# Sequence variants of a nanobody against the Obg domain

The target was the Obg domain of the GTPase Obg from Jannaschia sp.

Target sequence: MKFLDLAKVYIRSGAGGGGSVSFRREKYIEYGGPDGGDGGGGGNVYIEVVEGLNTLIDFRYQQHFFAKNGQPGMGKQRTGKDGADIVLRVPAGTEVLEEDQETLIADLEEVGQRICIAKGGNGGFGNLHFKSATNQAPRRANPGQEGVERTIWLRLKLI

Starting nanobody, numbered sequentially rather than by an antibody scheme: QGQLVESGGGLVQPGGSLRLSCADAGDNFSKYQMAWYRQAPGKERELVARIKSNGNTGFADFVKGRFTISRDNAKSTLYLQMNSLKPEDTAMYYCARGDSSFSGYDYWGQGTRVTVSA

Predicted structure:
Amino acid sequence: MKFLDLAKVYIRSGAGGGGSVSFRREKYIEYGGPDGGDGGGGGNVYIEVVEGLNTLIDFRYQQHFFAKNGQPGMGKQRTGKDGADIVLRVPAGTEVLEEDQETLIADLEEVGQRICIAKGGNGGFGNLHFKSATNQAPRRANPGQEGVERTIWLRLKLI
Amino acid sequence: QGQLVESGGGLVQPGGSLRLSCADAGDNFSKYQMAWYRQAPGKERELVARIKSNGNTGFADFVKGRFTISRDNAKSTLYLQMNSLKPEDTAMYYCARGDSSFSGYDYWGQGTRVTVSA
């Protein structure tokens, strides 16, 4: 007997956090050197084959999988926290398809197999990295990179 | 002493490729963030790319998708794959290591020289 299960899911990786513009406070110096840290990376979206699943039924009850954004950089050269990843757990024999239901992204056959279906955005550099001989107090930091949004299908193959 | 060792530099024509390696003889490579910096003659050292212990990466704007940073924790080795090299990429390239909670780097290699010229 053939068995086919199909689920549409909406995924979004996290955006990176922005870099910080920050300066050390030093006595008798109005502007201390730059110490702004980098933003954290956005969370990734993974699909992973696990034991103990034989249907895609959970995806009928949860269809949106959004990883978290990275946090902004901080003073004292501290890097912002990375956004949490999200993992879609599927049975062995699950195909991952583009929104068109025809283009195969991956064929997930083995327990423990994992793919990154949407990569989080990189965190932005803090002003720590822009100090130069001609600019000892840079007021520049990079924003974080945006995440990726995708619509995909999960299709469970028969036996 | 001398725990980060870069290699793979050399002379290459514009448009060419090089792969830099950085071996870390120290303990706990997998726990550190790693980076590549470069310094051209007469210029300040600048960040090229970094990679965190969890594999998250960041690149300087001038890279524009031409370089890839990676790490092999089993071999305690950091890599920089440089493609589409330009004369302005000519510099001494340094491997750097730091605590992942901070955006600065505490330990540096001696560098490997990359020259891009016709």
């Amino acid at each position: 007997m053939k068995f086919l299960d199909l689920a549409k899911v909406y995924i979004r990786s996290g955006a990176g956090g922005g870099g910080s513009v920050s300066f050390r406070r030093e006595k008798y110096i109005e502007y201390g050197g730059p110490d702004g840290g980098d933003g954290g990376g956005g969370g990734n979206v993974y699909i992973e084959v696990v034991e103990g699943l034989n249907t895609l039924i959970d995806f009928r009850y949860q269809q949106h999988f959004f990883a978290k954004n990275g946090q902004p950089g901080m003073g004292k050269q501290r890097t912002g926290k990375d956004g949490a990843d999200i993992v879609l757990r599927v049975p062995a024999g699950t195909e991952v398809l583009e929104e068109d239901q025809e283009t195969l992204i991956a064929d997930l056959e083995e327990v423990g197999q994992r793919i990154c279906i949407a990569k989080g955005g990189n965190g932005g550099f803090g002003n720590l990295h822009f100090k130069s001989a001609t600019n000892q107090a840079p007021r520049r930091a990079n924003p974080g990179q945006e995440g990726v949004e995708r619509t995909i299908w999960l299709r469970l193959k028969l036996i | 002493q001398g725990q980060l060792v870069e290699s793979g530099g050399g002379l290459v024509q514009p448009g060419g490729s090089l792969r830099l390696s950085c071996a870390d003889a120290g303990d706990n490579f997998s726990k550190y963030q790693m980076a590549w910096y470069r310094q051209a003659p007469g210029k300040e050292r600048e960040l090229v790319a970094r990679i965190k212990s969890n594999g998250n990466t960041g690149f300087a704007d001038f890279v524009k998708g031409r370089f890839t940073i990676s790490r092999d924790n089993a071999k305690s080795t950091l890599y920089l794959q440089m493609n589409s090299l330009k004369p302005e990429d000519t510099a001494m390239y340094y491997c750097a290591r730091g605590d992942s909670s901070f955006s600065g780097y505490d330990y540096w290699g001696q560098g490997t020289r990359v020259t891009v010229s016709a």

All structures and effects on binding were computed, not measured.

## 1. Positions 52, 100 and 101

The first design combined p.Lys52Gln, p.Ser100Ile and p.Ser101Tyr. In the nanobody's CDR2 loop, Lys52 formed a salt bridge with target Asp82. In CDR3, Ser100 grazed target Thr79, and Ser101 shared a backbone hydrogen bond with it.

When it came to these mutations, predicted binding got worse. No reliable pose emerged, so the lost charge was only one possible cause. The starting nanobody remained the parent sequence.

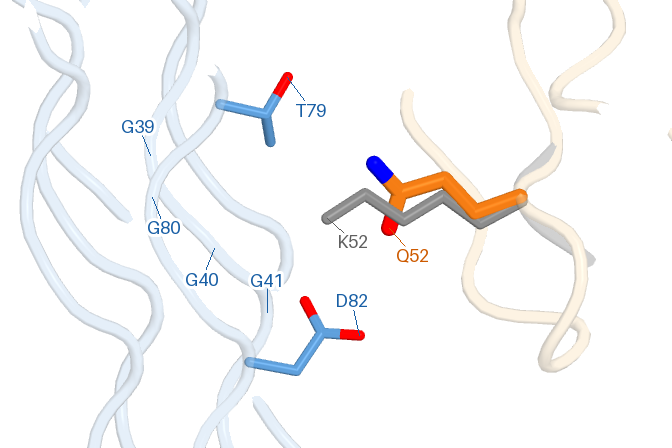
The p.Lys52Gln mutation overlaid on the parent pose, with the old side chain gray, the new one orange, and target residues, including Thr79 and Asp82, blue. The close-ups each come from a single predicted structure, whose polar contacts are dashed; only those that persist from model to model count as bonds in the text.

## 2. Position 50

The mutation p.Arg50Gln replaced a CDR2 arginine that formed a salt bridge with target Asp38 and lay against target Phe125.

Predicted affinity went up sharply, and this design became the parent sequence. Gln50 hydrogen-bonded to Asp38 and kept the Phe125 contact, while binder Lys52 switched its salt bridge from target Asp82 to Asp38. Binder Asn56 and the Phe102 backbone gained hydrogen bonds to target Lys119 and Thr79, respectively. The smaller, neutral amide probably let the lysine reach Asp38.

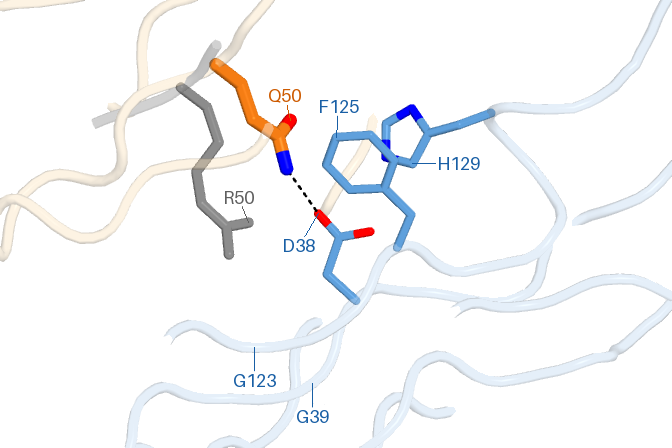
The p.Arg50Gln mutation beside target Asp38, Phe125 and His129.

## 3. Positions 59, 101 and 102

This design carried p.Phe59Leu, p.Ser101Phe and p.Phe102Leu. Phe59 of CDR2 brushed target Phe125. Binder Ser101 and Phe102 made backbone hydrogen bonds to target Thr79, and Phe102 also rested on target Arg78.

All told, the design was predicted to bind far more weakly. It could not be placed reliably, leaving the responsible mutation unclear.

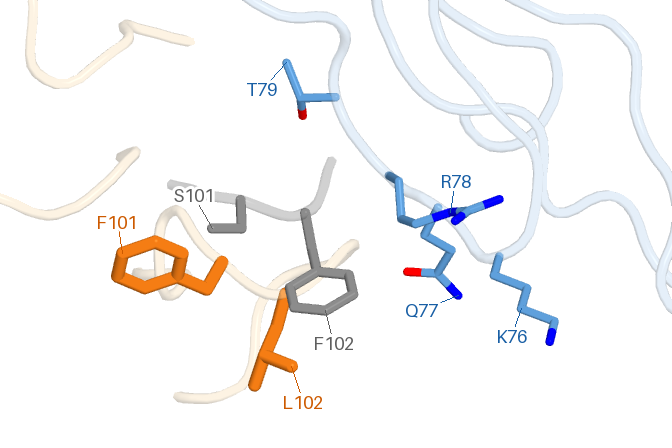
The p.Phe102Leu and p.Ser101Phe mutations overlaid on the parent pose, near target Gln77, Arg78 and Thr79.

## 4. Positions 101 and 104

CDR3 received p.Ser101Asp and p.Gly104Ile. Ser101 bonded to the backbone of target Thr79, while Gly104 scarcely reached target Gln77 and Leu128.

Taken as a pair, the mutations were predicted to tighten binding, and both entered the parent sequence. Asp101 kept the backbone bond and Ile104 packed against Gln77 and Leu128, although binder Ser103 lost its side-chain bond to Gln77. Added hydrophobic packing was a plausible cause, but neither mutation was tested separately.

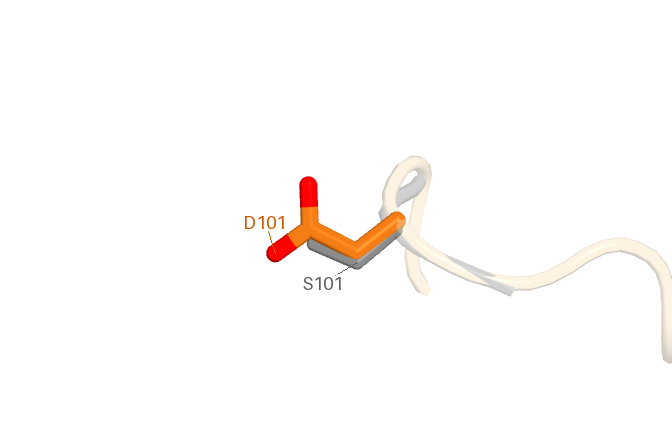
The p.Ser101Asp mutation, with no target residue close enough to draw.

## 5. Positions 102 and 103

Next came p.Phe102Ile and p.Ser103Thr. Binder Phe102 lay against target Gln77 and Arg78. Its neighbour Ser103 nestled against target Gly37 and Asp38 and hydrogen-bonded to Asp38, Gln77 and Thr79.

With these mutations, modelled binding got much worse, and no dependable pose was found. Both new side chains branch near the backbone, which may have crowded the loop.

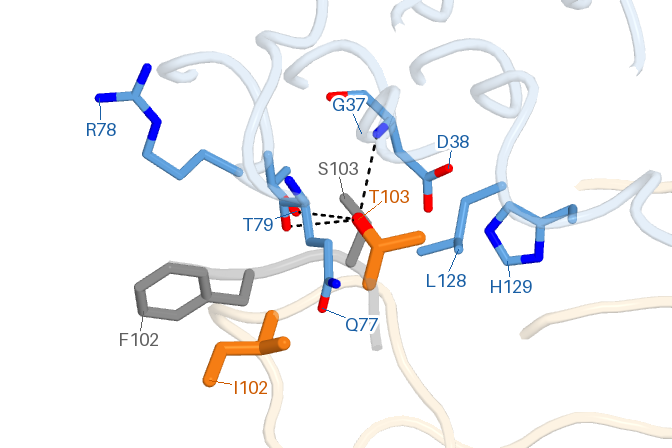
The p.Ser103Thr and p.Phe102Ile mutations near target Gly37, Asp38, Gln77 and Arg78.

## 6. Positions 100, 103 and 105

This design joined p.Ser100Val, p.Ser103Met and p.Tyr105Val in CDR3. Ser100 lightly touched target Thr79, Ser103 held its hydrogen-bond network, and Tyr105 had no consistent target contact.

Predicted affinity went down steeply, and the binding geometry was uncertain. Methionine is longer than serine and lacks its hydroxyl, a possible explanation, though either valine could have contributed.

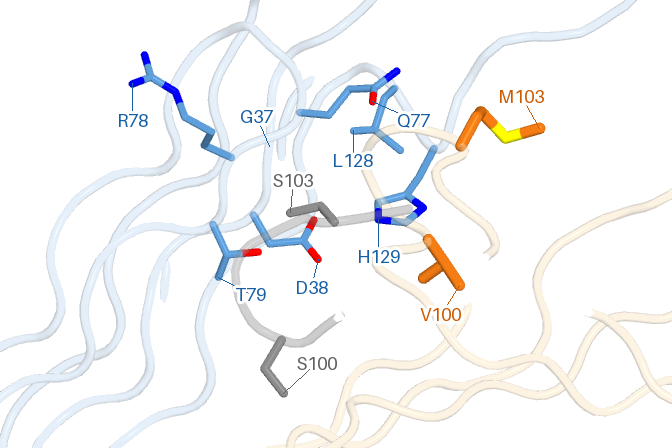
The p.Ser103Met and p.Ser100Val mutations overlaid on the parent pose, near target Asp38, Gln77 and Thr79.

## 7. Positions 102 and 103

The mutations p.Phe102Glu and p.Ser103Arg placed charges where the binder's ring had met target Gln77 and Arg78 and its serine had met target Gly37 and Asp38.

Overall, the design was computed to bind far more weakly, with no trustworthy pose. Although each charge complemented a nearby target residue, lost ring packing or the bulk of arginine may have mattered more.

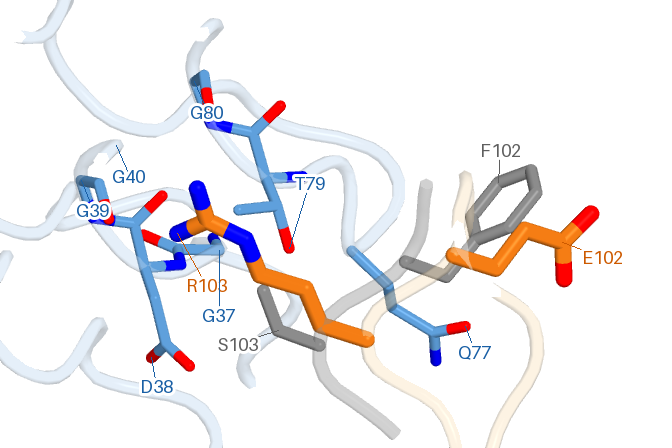
The p.Ser103Arg and p.Phe102Glu mutations overlaid on the parent pose, near target Asp38, Gln77 and Thr79.

## 8. Positions 57, 102 and 104

Here p.Thr57Ser accompanied p.Phe102Tyr and p.Ile104Pro. Thr57 of CDR2 hydrogen-bonded to target Asn122 through both backbone and side chain. Binder Phe102 and Ile104 together covered target Gln77, Arg78 and Leu128.

Taken as a whole, the design was expected to bind far less tightly than the parent sequence. Its contacts could not be assigned. Proline might have distorted CDR3, but its effect was not isolated.

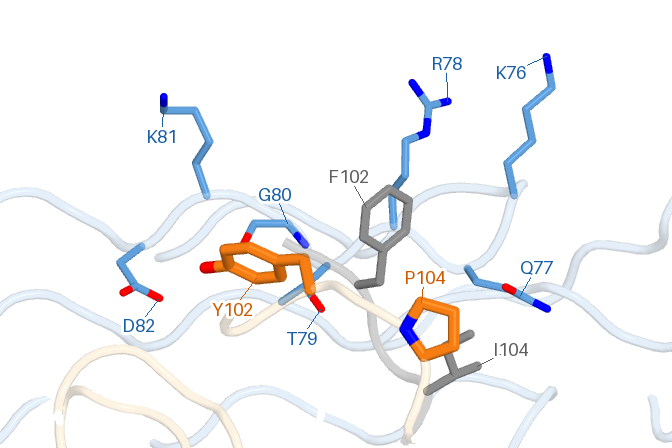
The p.Phe102Tyr and p.Ile104Pro mutations overlaid on the parent pose, near target Gln77, Arg78 and Thr79.

## 9. Positions 57 and 59

CDR2 received p.Thr57Ile and p.Phe59Tyr, altering the threonine bonded to target Asn122 and the ring that skimmed target Phe125.

When it came to this pair, predicted binding stayed about where it was, and the parent sequence was kept. Ile57 retained only the backbone bond, and Tyr59 remained peripheral. The threonine hydroxyl therefore appeared dispensable.

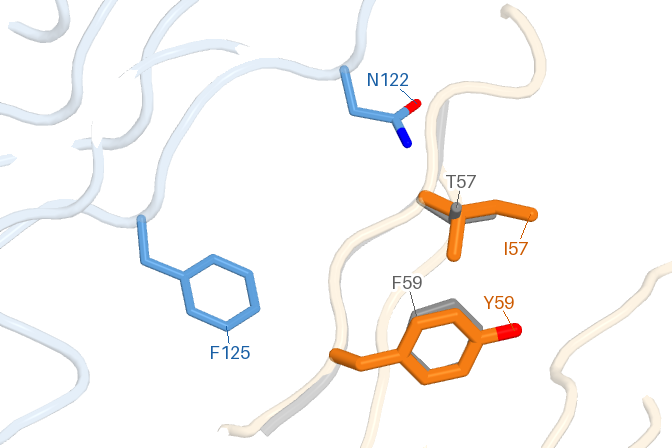
The p.Thr57Ile and p.Phe59Tyr mutations with target Asn122 and Phe125.

## 10. Position 102

This design made p.Phe102Ile by itself, removing the binder ring that lay on target Gln77 and Arg78.

Predicted affinity went down greatly, and no convincing pose remained. This mutation was thus sufficient for a large loss without the threonine of design 5. The site seemed to need a particular shape rather than hydrophobicity alone.

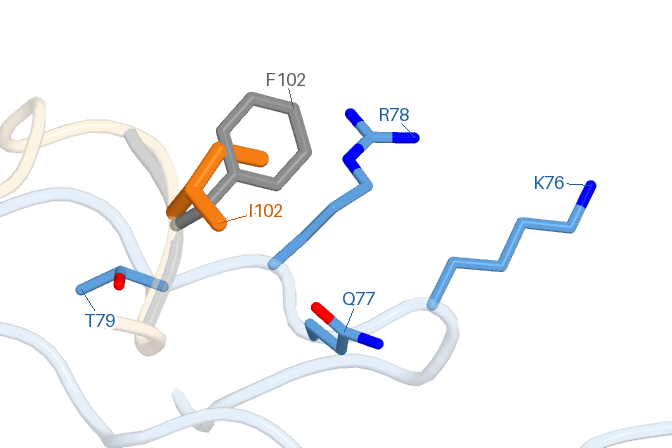
The p.Phe102Ile mutation beside target Lys76 through Thr79.

## 11. Position 102

The mutation p.Phe102Gln exchanged the same ring, with its contacts to target Gln77 and Arg78, for a flexible amide.

All told, the design was predicted to bind more weakly. Gln102 kept the backbone bond to target Thr79 but lost the packing, while binder Ser103 regained its side-chain bond to Gln77. The loss was milder than with isoleucine, perhaps because glutamine does not branch beside the backbone.

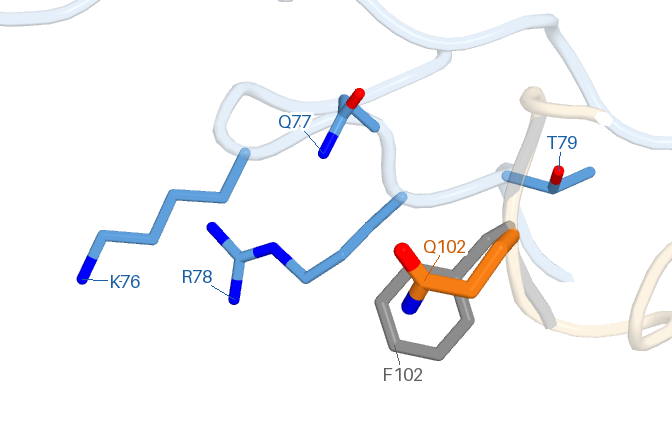
The p.Phe102Gln mutation beside target Lys76 through Thr79.

## 12. Position 50

With p.Gln50Ala, a methyl group replaced the binder side chain that hydrogen-bonded to target Asp38 and touched target Phe125.

Taken alone, the mutation was predicted to loosen binding greatly, and it gave no reliable pose. Alanine was presumably too short for the contacts that both arginine and glutamine had made.

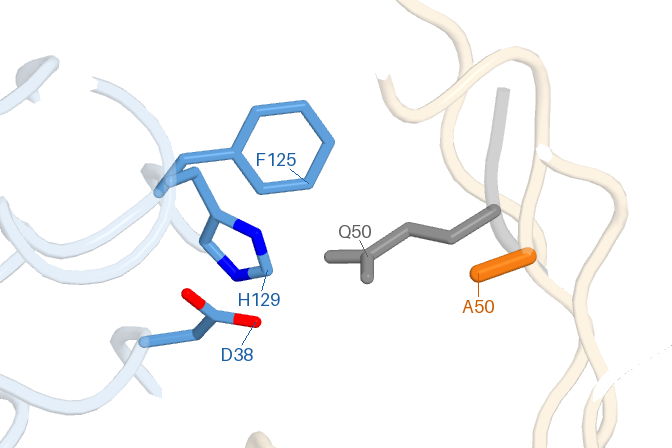
The p.Gln50Ala mutation near target Asp38, Phe125 and His129.

## 13. Positions 52, 57 and 103

This design combined p.Lys52Arg, p.Thr57Leu and p.Ser103His. Binder Lys52 and Ser103 both engaged target Asp38, while Thr57 bonded to target Asn122.

For this combination, computed binding got much worse, and the complex could not be modelled with confidence. Because position 57 had tolerated isoleucine, crowding by histidine or arginine seemed the likelier cause.

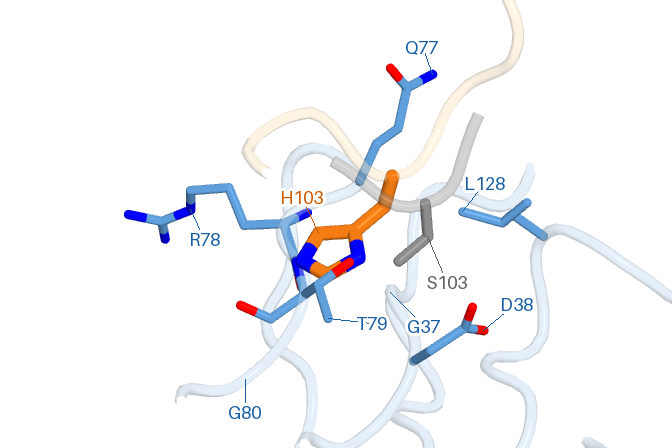
The p.Ser103His mutation overlaid on the parent pose, near target Gly37, Asp38 and Thr79.

## 14. Position 52

The mutation p.Lys52Ala shortened the binder lysine that lay against target Asp38 and formed a salt bridge with it.

Predicted affinity went down sharply. No dependable pose was available, but the result suggested that the lysine's charge, its reach or both were important.

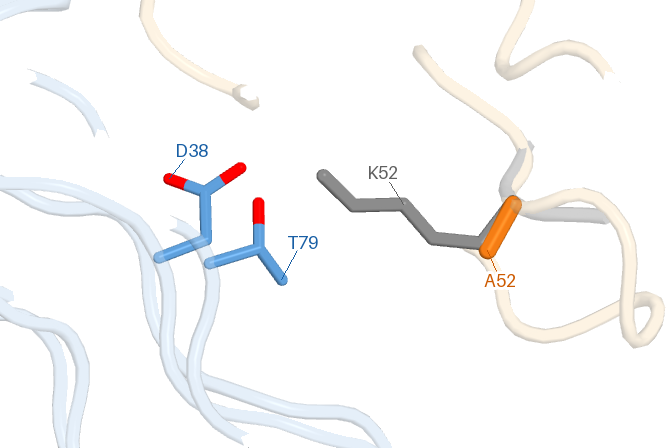
The p.Lys52Ala mutation overlaid on the parent pose, with target Asp38 and Thr79.

## 15. Positions 56 and 59

Here p.Asn56Leu was paired with p.Phe59Tyr in CDR2. Asn56 hydrogen-bonded to target Lys119 and touched target Asn122, while Phe59 grazed target Phe125.

Altogether, the design was predicted to bind far more weakly. Leu56 packed against target Gly41 and Lys119, and Tyr59 stayed marginal. Binder Lys52 lost its packing and salt bridge with target Asp38, and binder Phe102 lost contact with target Gln77. Since Tyr59 was tolerated in design 9, leucine may have shifted the loop.

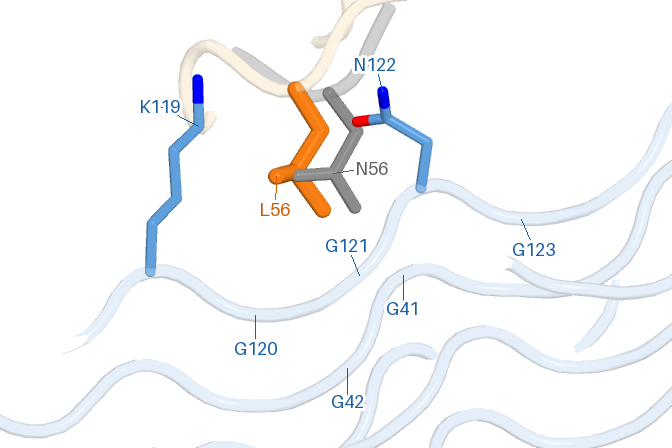
The p.Asn56Leu mutation near target Gly41, Lys119 and Asn122.

## 16. Positions 54, 55 and 101

This design carried p.Asn54Phe and p.Gly55Phe in CDR2 and p.Asp101Gln in CDR3. Asn54 hydrogen-bonded to target Asp82, Gly55 just reached target Lys119, and Asp101 bonded to the backbone of target Thr79.

Taken together, the mutations were predicted to give tighter binding than the parent sequence and were retained. Phe55 packed against target Asn44, Cys116 and Lys119, Phe54 made no lasting contact, and Gln101 kept the backbone bond. Binder Lys52 gained packing and a hydrogen bond with Thr79, binder Asn56 moved its packing from target Asn122 to Gly41, and binder Phe102 lost contact with target Gln77. The surface covered by Phe55 offered a plausible explanation, although no design isolated it.

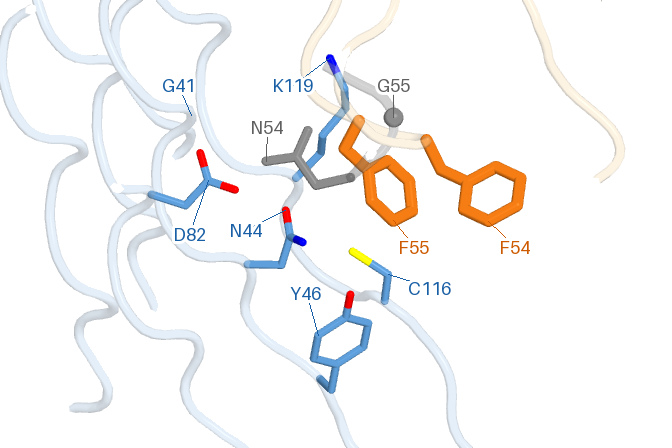
The p.Gly55Phe and p.Asn54Phe mutations near target Asn44, Asp82, Cys116 and Lys119.

## What the predictions favored

Design 16 was the best overall, with a confidently modelled interface and far better predicted binding than the start. It carried p.Arg50Gln, p.Asn54Phe, p.Gly55Phe, p.Ser101Gln and p.Gly104Ile.

Final sequence: QGQLVESGGGLVQPGGSLRLSCADAGDNFSKYQMAWYRQAPGKERELVAQIKSFFNTGFADFVKGRFTISRDNAKSTLYLQMNSLKPEDTAMYYCARGDSQFSIYDYWGQGTRVTVSA

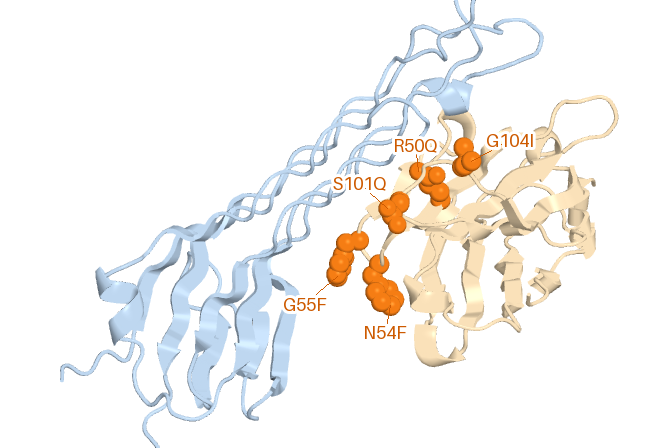
The final complex, with the target pale blue, the binder pale orange, and side chains differing from the start as orange spheres.

The predictions favored a polar cluster around target Asp38, made of a neutral amide at binder position 50, lysine at 52 and serine at 103. Around it, they favored phenylalanine at 102 against target Arg78, and designs with hydrophobic side chains replacing the glycines at 55 and 104. Positions 57 and 101 bonded through their backbones and accepted some variation. Framework residues Glu44, Leu47 and Asp61, which contacted target Ala133, Phe125 and Arg140 respectively, were never varied.

The clearest changes to avoid were alanine at binder position 50 or 52 and isoleucine or glutamine at 102. Larger residues at 103, aromatic rings at 101, leucine at 56 and proline at 104 also accompanied weaker predicted binding, although they were tested only alongside other mutations.